A minibinder for ribosome hibernation promoting factor

The binder covers several beta strands and neighboring loops on ribosome hibernation promoting factor from Candidatus Coatesbacteria, a surface mixing hydrophobic and charged side chains. All structures and outcomes here are computed, and none has been tested experimentally.

Target sequence: MKISVVGRNYEVSDAVHRYLEERLGRIRRHFDRVMEAGVVLAVEKYRHRAEITINTGGVGMRGEGETGDMYTSIDLAVDKIDRQVRRYKDKLNRRKYQQAPAPQPEEALPAVTHELLEPDAGELDESQRHVIKTERHMVKPMSLDEAVMQMDLLNADFYVFTNASTDRLNVIYRRADGNVGWLAPE

Starting 92-residue binder: MTLEEIVEKLADFLIEKGYSPQIFRTDDGTKIYIFTSDKRTVVFFLTPDKLNIAILDDKGIVDVYRIRNPDGKSSSNPVDDDDLEFLLKAIQ

Predicted complex (target, then binder):
């Protein structure tokens, strides 16, 4: 597994890097489709934030944690990813069980390529900036059901995609009641 | 400046550039702004405690930016002029 780590107001030590490799390696033992991970470790005053995004050959998953201790924050982020992996595996199993041979997971899932978010450390003091680029990915047109799955796996508040049926932009979001809101503008 | 104020400035910029705006308000108080052009779509997802900005280009690449409001209050000022300039550069 390729692991890329970026620190913001935080020096990423070899020990932290090894810890991430060990913890993310445990996830790979249960889900061997994990190809790479992008990690952002940030400190703001006493808050230590860890954000981890993994790429599983077309499906992105994100977990985060924010505590007073970076190792604890990493643990929380990894635990969230581990839960997302298990939920995704459960969804695949239900599809196979409920019908005739389901399409292969890659064929049924949107393609998501995640890039490591790199600060412009050589140009500006990025540590002072309140605006953070958190994600870059490429998507194929997808169904509403595929988009909802991707939003859940990314632990995102909303998701922008091209609807495969209409070729139009759609936006989905998680409502406070747990249901999915859907905007199909135009 | 507040999260809402930065959205207003970015929206003015996008409208000036010819983007077509659509604004939605959810029943939990979230505001969703969708700005569409021939090349790009820019989405603002605004709550009192955060702003997420998604930029979808014509190649299917999505960039997502996040601003947190540490106080969780819509009246607080989590954004400065440098943040605005950075975001204006990002949405060009």
């Amino acid at each position: 597994m390729k692991i890329s780590v970026v620190g913001r107001n935080y020096e990423v030590s070899d020990a932290v890097h090894r810890y991430l490799e060990e913890r993310l390696g445990r996830i790979r033992r249960h889900f061997d489709r994990v190809m790479e991970a992008g990690v952002v470790l940030a400190v703001e005053k006493y808050r230590h934030r860890a954000e981890i995004t993994i790429n599983t050959g077309g499906v992105g998953m994100r977990g985060e944690g924010e505590t007073g201790d970076m190792y604890t924050s990493i643990d929380l982020a990894v635990d969230k990813i581990d839960r997302q992996v298990r939920r995704y595996k459960d969804k695949l199993n239900r599809r196979k069980y409920q019908q005739a041979p389901a399409p292969q997971p890659e064929e049924a899932l949107p393609a998501v390529t995640h890039e490591l978010l790199e600060p412009d450390a050589g140009e500006l003091d990025e540590s002072q900036r309140h605006v953070i680029k958190t994600e870059r990915h490429m998507v194929k047109p997808m169904s509403l059901d595929e988009a909802v799955m991707q939003m859940d796996l990314l632990n995102a508040d909303f998701y922008v995609f091209t609807n495969a049926s209409t070729d139009r932009l759609n936006v989905i979001y998680r409502r406070a009641d747990g249901n999915v809101g859907w905007l199909a503008p135009e | 400046m507040t999260l809402e104020e930065i959205v207003e400035k970015l929206a003015d910029f996008l409208i000036e550039k010819g983007y077509s705006p659509q604004i939605f308000r959810t029943d939990d108080g979230t505001k969703i702004y969708i700005f569409t052009s021939d090349k790009r779509t820019v989405v603002f997802f605004l709550t009192p405690d955060k702003l997420n900005i998604a930029i979808l280009d014509d190649k299917g690449i999505v960039d997502v930016y996040r601003i947190r409001n540490p106080d969780g209050k819509s009246s607080s000022n989590p954004v400065d002029d440098d943040d605005l300039e950075f975001l204006l550069k990002a949405i060009q």

Each candidate mutates the current lead, initially this starting binder, and is compared with it. Mutated positions always belong to the binder.

Should p.Ala54Ile + p.Arg68Val + p.Leu87Glu go into affinity maturation? Ala54 rests against target Phe158, Arg68 grazes target His130, and Leu87 meets target Val131.

Prediction: No; the combination seems to undermine binding severely, leaving no reliable pose. Crowding at 54 or a charge beside target Val131 could be responsible.

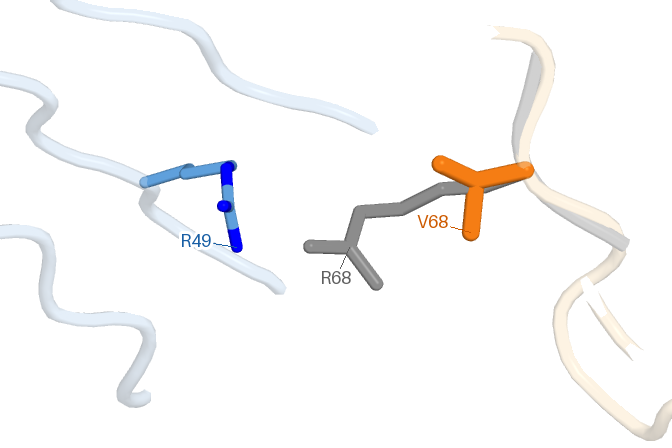
p.Arg68Val overlaid on the earlier pose near target Arg49, with the old side chain gray, the new orange and the target blue. Only one of the repeated predictions is pictured each time, with dashes for its possible hydrogen bonds; the text counts only contacts that most of the models share.

Is p.Asp28Ile bad news for binding? Asp28, in a loop, lightly brushes target Arg175 and Ala176.

Prediction: Yes, very bad news. The binder cannot be placed confidently. Despite the slight contact, a negative charge near target Arg175 may matter, or aspartate may support the loop's shape.

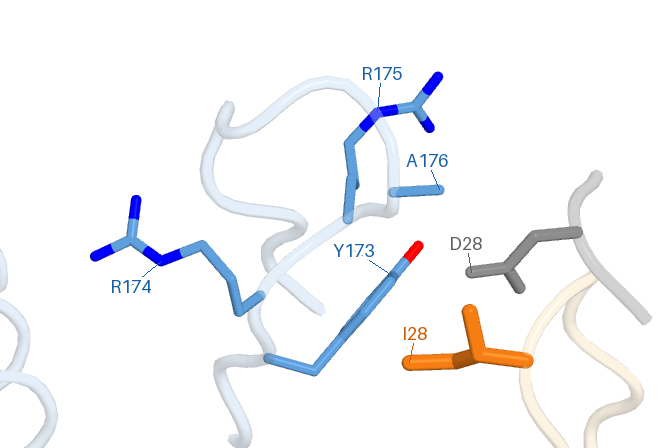
p.Asp28Ile overlaid on the earlier pose near target Arg175 and Ala176.

How would p.Thr41Met + p.Phe45His + p.Ile67Val change engagement? Thr41 touches target Leu169, Phe45 covers target Asp157, Phe158 and Tyr173, and Ile67 meets target Val131.

Prediction: Engagement weakens greatly. No dependable complex emerges, so contacts cannot show which mutation is responsible.

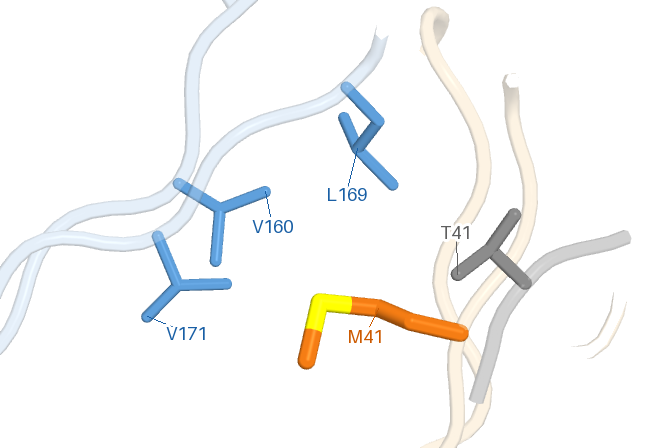
p.Thr41Met with target Val160, Leu169 and Val171.

If we introduce p.Gln22Glu, should the binder improve? Gln22, on the first strand, lies against target Pro185.

Prediction: No, expect no meaningful change. The similarly sized glutamate keeps that contact, and the mutation is not retained.

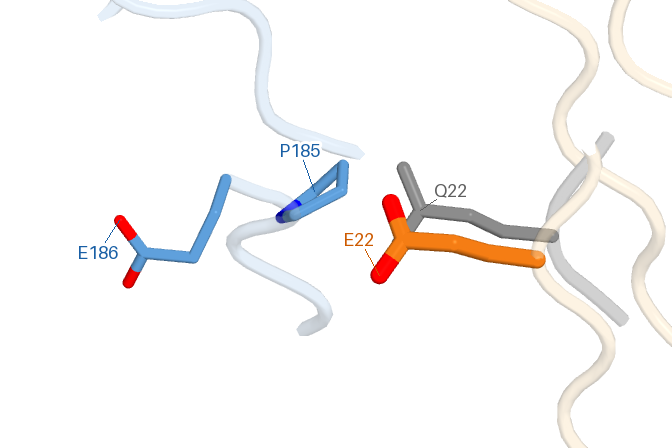
p.Gln22Glu beside target Pro185 and Glu186.

Is p.Val62Ala an improvement on the current lead? Val62, on the fifth strand, meets target His137 through packing and backbone hydrogen bonding.

Prediction: No, roughly equal, so the lead stays. Alanine loses the packing but keeps the backbone bond, which probably matters more.

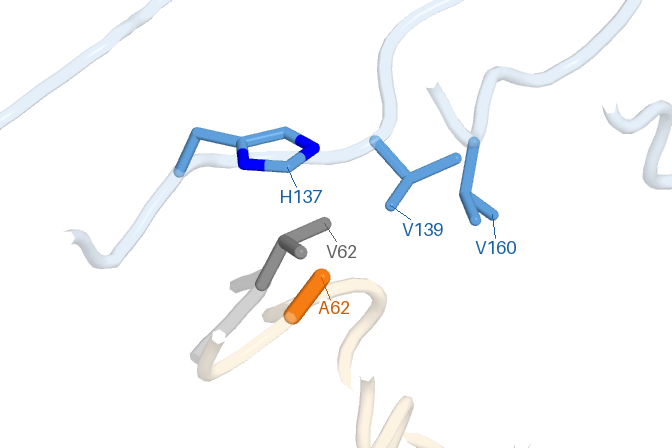
p.Val62Ala near target His137, Val139 and Val160.

Should p.Thr41Ile + p.Ile61Glu + p.Arg66Ile go forward? Thr41 touches target Leu169, and Ile61 target Arg136 and Met138. Arg66 pairs its backbone with target Ile132, touches target Thr134 and sits near the like-charged target Arg49.

Prediction: No; binding seems much poorer, with no trustworthy pose. Replacing hydrophobic packing at 61 with a charge is one possible cause.

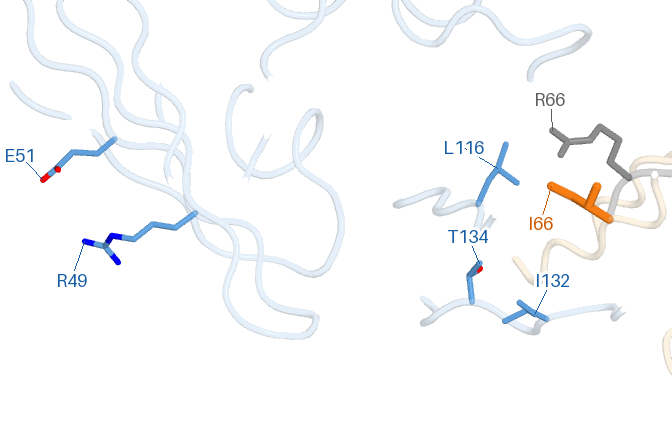
p.Arg66Ile near target Arg49, Ile132 and Thr134.

Is p.Phe45Asn + p.Val62Ala + p.Phe86Tyr bad news for binding? Phe45 covers target Asp157, Phe158 and Tyr173, Val62 pairs with target His137, and helical Phe86 touches target Arg129 and Val131.

Prediction: No, it is good news, and this becomes the current lead. Asn45 touches only target Phe158, while Ala62 and Tyr86 keep the earlier contacts. Binder Asp28, Thr30 and Leu56 now reach target Arg175, Tyr173 and Val139 respectively, although binder Thr41 and Ile67 lose contacts. The binder may settle more comfortably, but no single mutation can be credited.

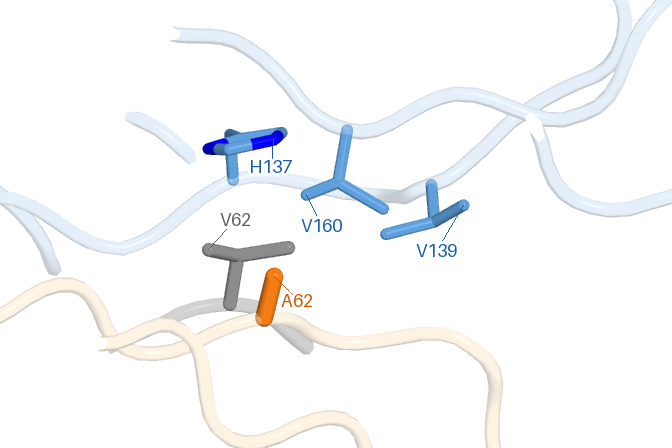
p.Val62Ala with target His137, Val139 and Val160.

How would p.Asn52Met change engagement? Asn52, on the fourth strand, leans on target Phe158.

Prediction: It weakens engagement. Methionine still meets that ring and some packing appears elsewhere, but binder Asp28 loses target Arg175 and binder Arg68 loses a salt bridge to target Glu44. The longer side chain may shift the binder.

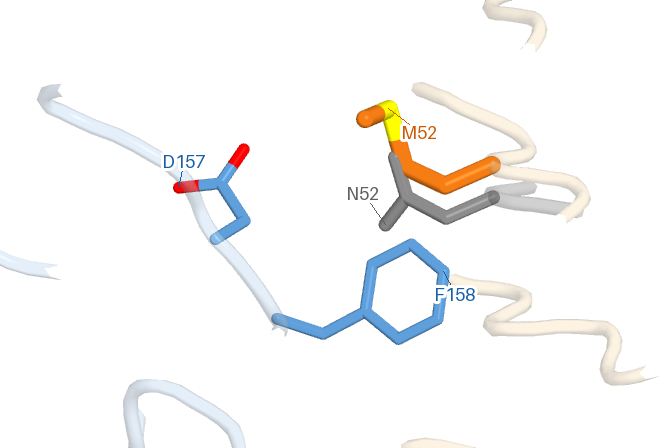
p.Asn52Met beside target Asp157 and Phe158.

If we introduce p.Val64Thr, should the binder improve? Val64 pairs its backbone with target Thr134 and Glu135 and rests against the latter.

Prediction: Yes, improvement is expected, and this becomes the current lead. Threonine keeps the pairing and adds hydrogen bonds to target Thr134 and the backbone of target Glu135. It probably helps by adding a hydroxyl while preserving valine's strand-friendly branching.

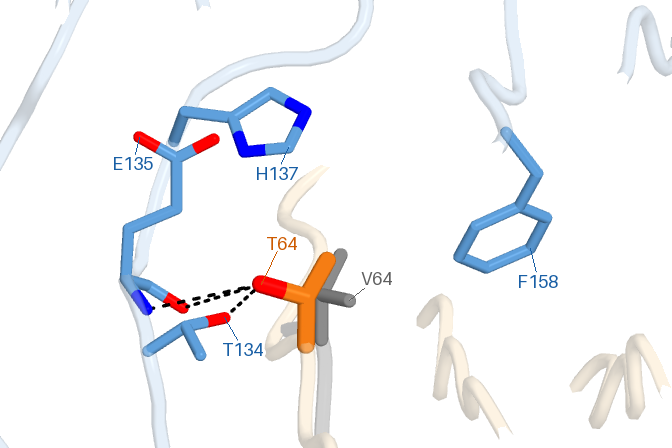
p.Val64Thr beside target Thr134 and Glu135.

Is p.Arg68Pro an improvement on the current lead? Arg68 forms a salt bridge with target Glu44, hydrogen bonds with the backbones of target Arg129 and His130, and touches target Ile132.

Prediction: No, a step backward. Of these contacts, only Ile132 remains. Proline has neither a charge nor a backbone amide hydrogen, which likely explains the decline.

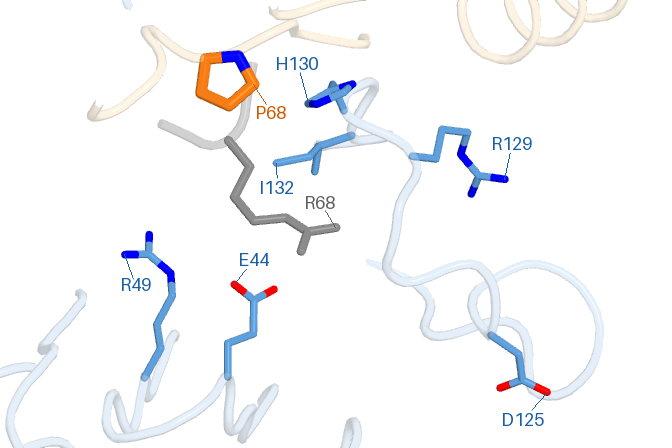
p.Arg68Pro among target Glu44, Arg129, His130 and Ile132.

Should p.Phe24Tyr + p.Asp49Arg + p.Tyr65Trp enter affinity maturation? Phe24 touches target Leu183 and Pro185, Asp49 has no steady partner, and Tyr65 spans target Val131, Ile132 and Lys133.

Prediction: No; binding seems to suffer greatly. Tyr24 keeps both contacts, Arg49 remains unengaged, and Trp65 loses target Ile132, against which binder Arg66 also stops packing. Tryptophan's bulk may disturb this strand, though its effect is not isolated.

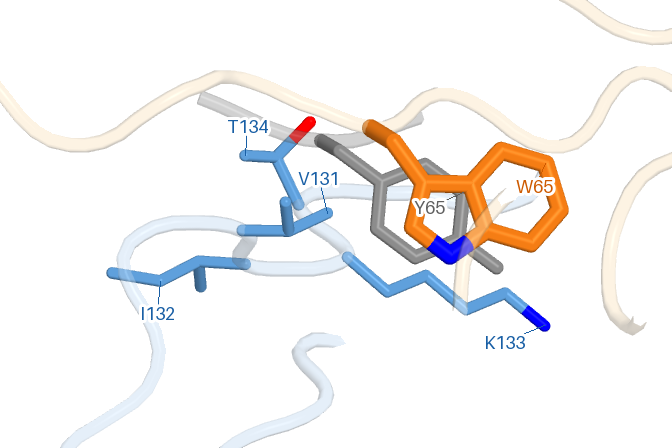
p.Tyr65Trp alongside target Val131 through Thr134.

Is p.Thr26Met bad news for binding? Thr26, on the first strand, touches target Tyr173.

Prediction: No, it is good news, giving a new lead. Methionine reaches both target Tyr173 and Leu183, while binder Asp28 gains a hydrogen bond to target Tyr173 and a salt bridge to target Arg175. Fuller coverage of this patch plausibly outweighs the contacts lost elsewhere.

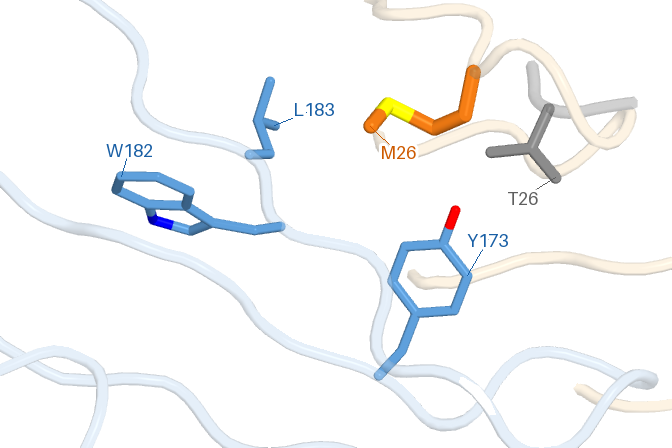
p.Thr26Met near target Tyr173, Trp182 and Leu183.

How would p.Thr30Glu + p.Lys50Ala + p.Asn52Val change engagement? Thr30 touches target Tyr173, Lys50 forms a salt bridge with target Asp157, and Asn52 meets target Phe158.

Prediction: Engagement weakens sharply, and the pose becomes uncertain. Alanine cannot make the salt bridge, which may contribute.

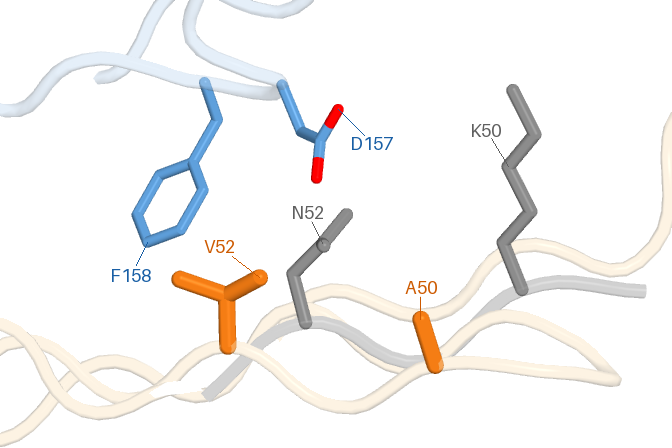
p.Lys50Ala + p.Asn52Val near target Asp157 and Phe158.

If we introduce p.Asp82Glu, should the binder improve? Asp82, on the second helix, makes no consistent target contact.

Prediction: No, expect little change, and the lead stays. Glutamate merely grazes target Arg129, suggesting a peripheral position.

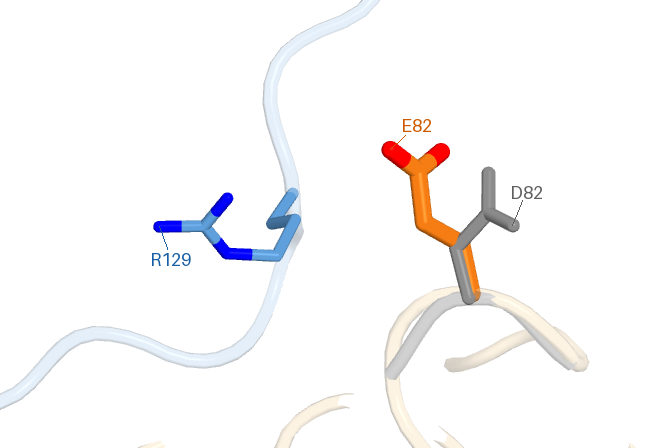
p.Asp82Glu near target Arg129, with the old binder overlaid on the new pose.

Is p.Asp28Leu + p.Arg66Lys + p.Arg68Lys an improvement on the current lead? Asp28 bonds with target Tyr173 and Arg175, Arg66 contacts target Ile132 and Thr134, and Arg68 contacts target Arg129, His130 and Ile132.

Prediction: No, a large step backward. Leu28 touches target Arg175 and Asp177 but offers no hydrogen bond or salt bridge. The lysines preserve backbone pairing, yet the bond to target Arg129 disappears. These polar losses probably add up.

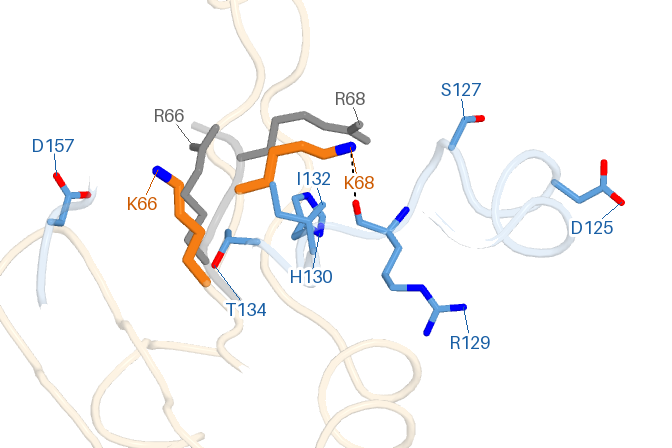
p.Arg66Lys + p.Arg68Lys near target Arg129, His130, Ile132 and Thr134.

Should p.Asp80Thr go into affinity maturation? Asp80, in a loop, skims target Gln128 and His130.

Prediction: Optional; binding seems unaffected, and the lead stays. Threonine still brushes target His130, to which binder Pro78 gains a hydrogen bond without evident benefit.

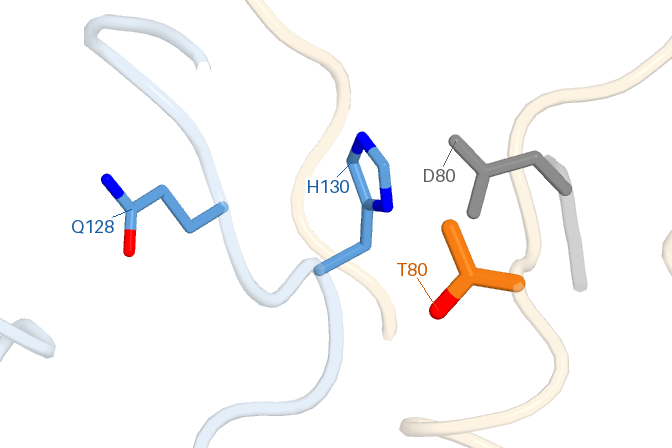
p.Asp80Thr near target Gln128 and His130.

Is p.Phe24Tyr + p.Asn45Phe + p.Arg68Pro bad news for binding? Phe24 touches target Leu183 and Pro185, Asn45 meets target Phe158 and Tyr173, and Arg68 contacts target Arg129, His130 and Ile132.

Prediction: Yes, very bad news. Tyr24 and Phe45 keep those partners, but Pro68 only grazes target His130. Its lost hydrogen bonds probably contribute, since proline also hurts on its own.

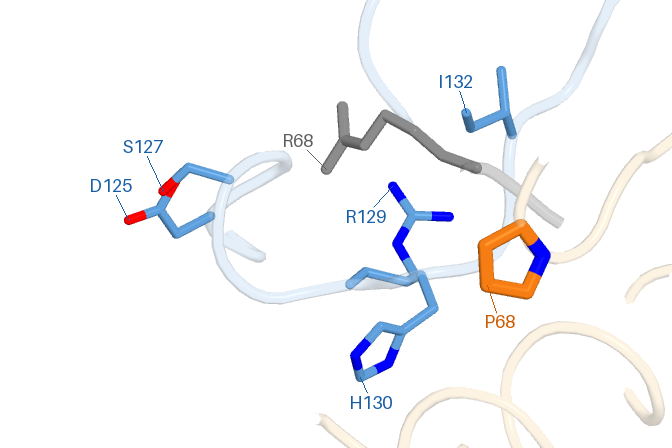
p.Arg68Pro near target Arg129, His130 and Ile132.

The best design overall carries p.Thr26Met + p.Phe45Asn + p.Val62Ala + p.Val64Thr + p.Phe86Tyr. It is predicted to be far better than the start, with a confidently modelled interface.

Final sequence: MTLEEIVEKLADFLIEKGYSPQIFRMDDGTKIYIFTSDKRTVVFNLTPDKLNIAILDDKGIADTYRIRNPDGKSSSNPVDDDDLEYLLKAIQ

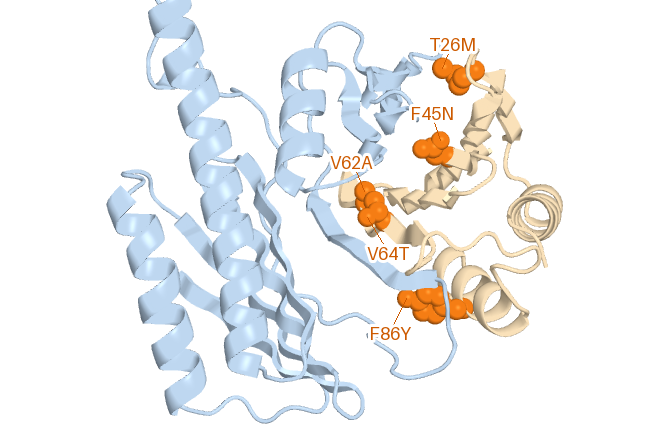
The final complex, with the target pale blue, the binder pale orange and the mutated side chains as orange spheres.

The predictions favor a binder whose residues 60 to 68 pair backbones with the target between His130 and Val139. Along that binder stretch, alanine suffices at 62, aspartate at 63 complements target Lys133 and Arg136, threonine at 64 adds hydrogen bonds, and arginine at 68 secures the loop.

They also favor hydrophobic binder residues at 24, 26 and 32 over target Tyr173, Leu183 and Pro185, with methionine preferred to threonine at 26. Compact binder side chains at 43, 45, 52 and 54 surround target Phe158, while binder Ile67, Tyr86 and Leu87 cover target Val131. Binder Asp28 and Lys50 supply opposite charges for target Arg175 and Asp157.

In the binder, the predictions argue against hydrophobic replacements at 28, methionine at 52 and proline at 68. Glutamate at 61 or 87, tryptophan at 65 and removal of Lys50 also merit caution, though that evidence comes only from combined mutations.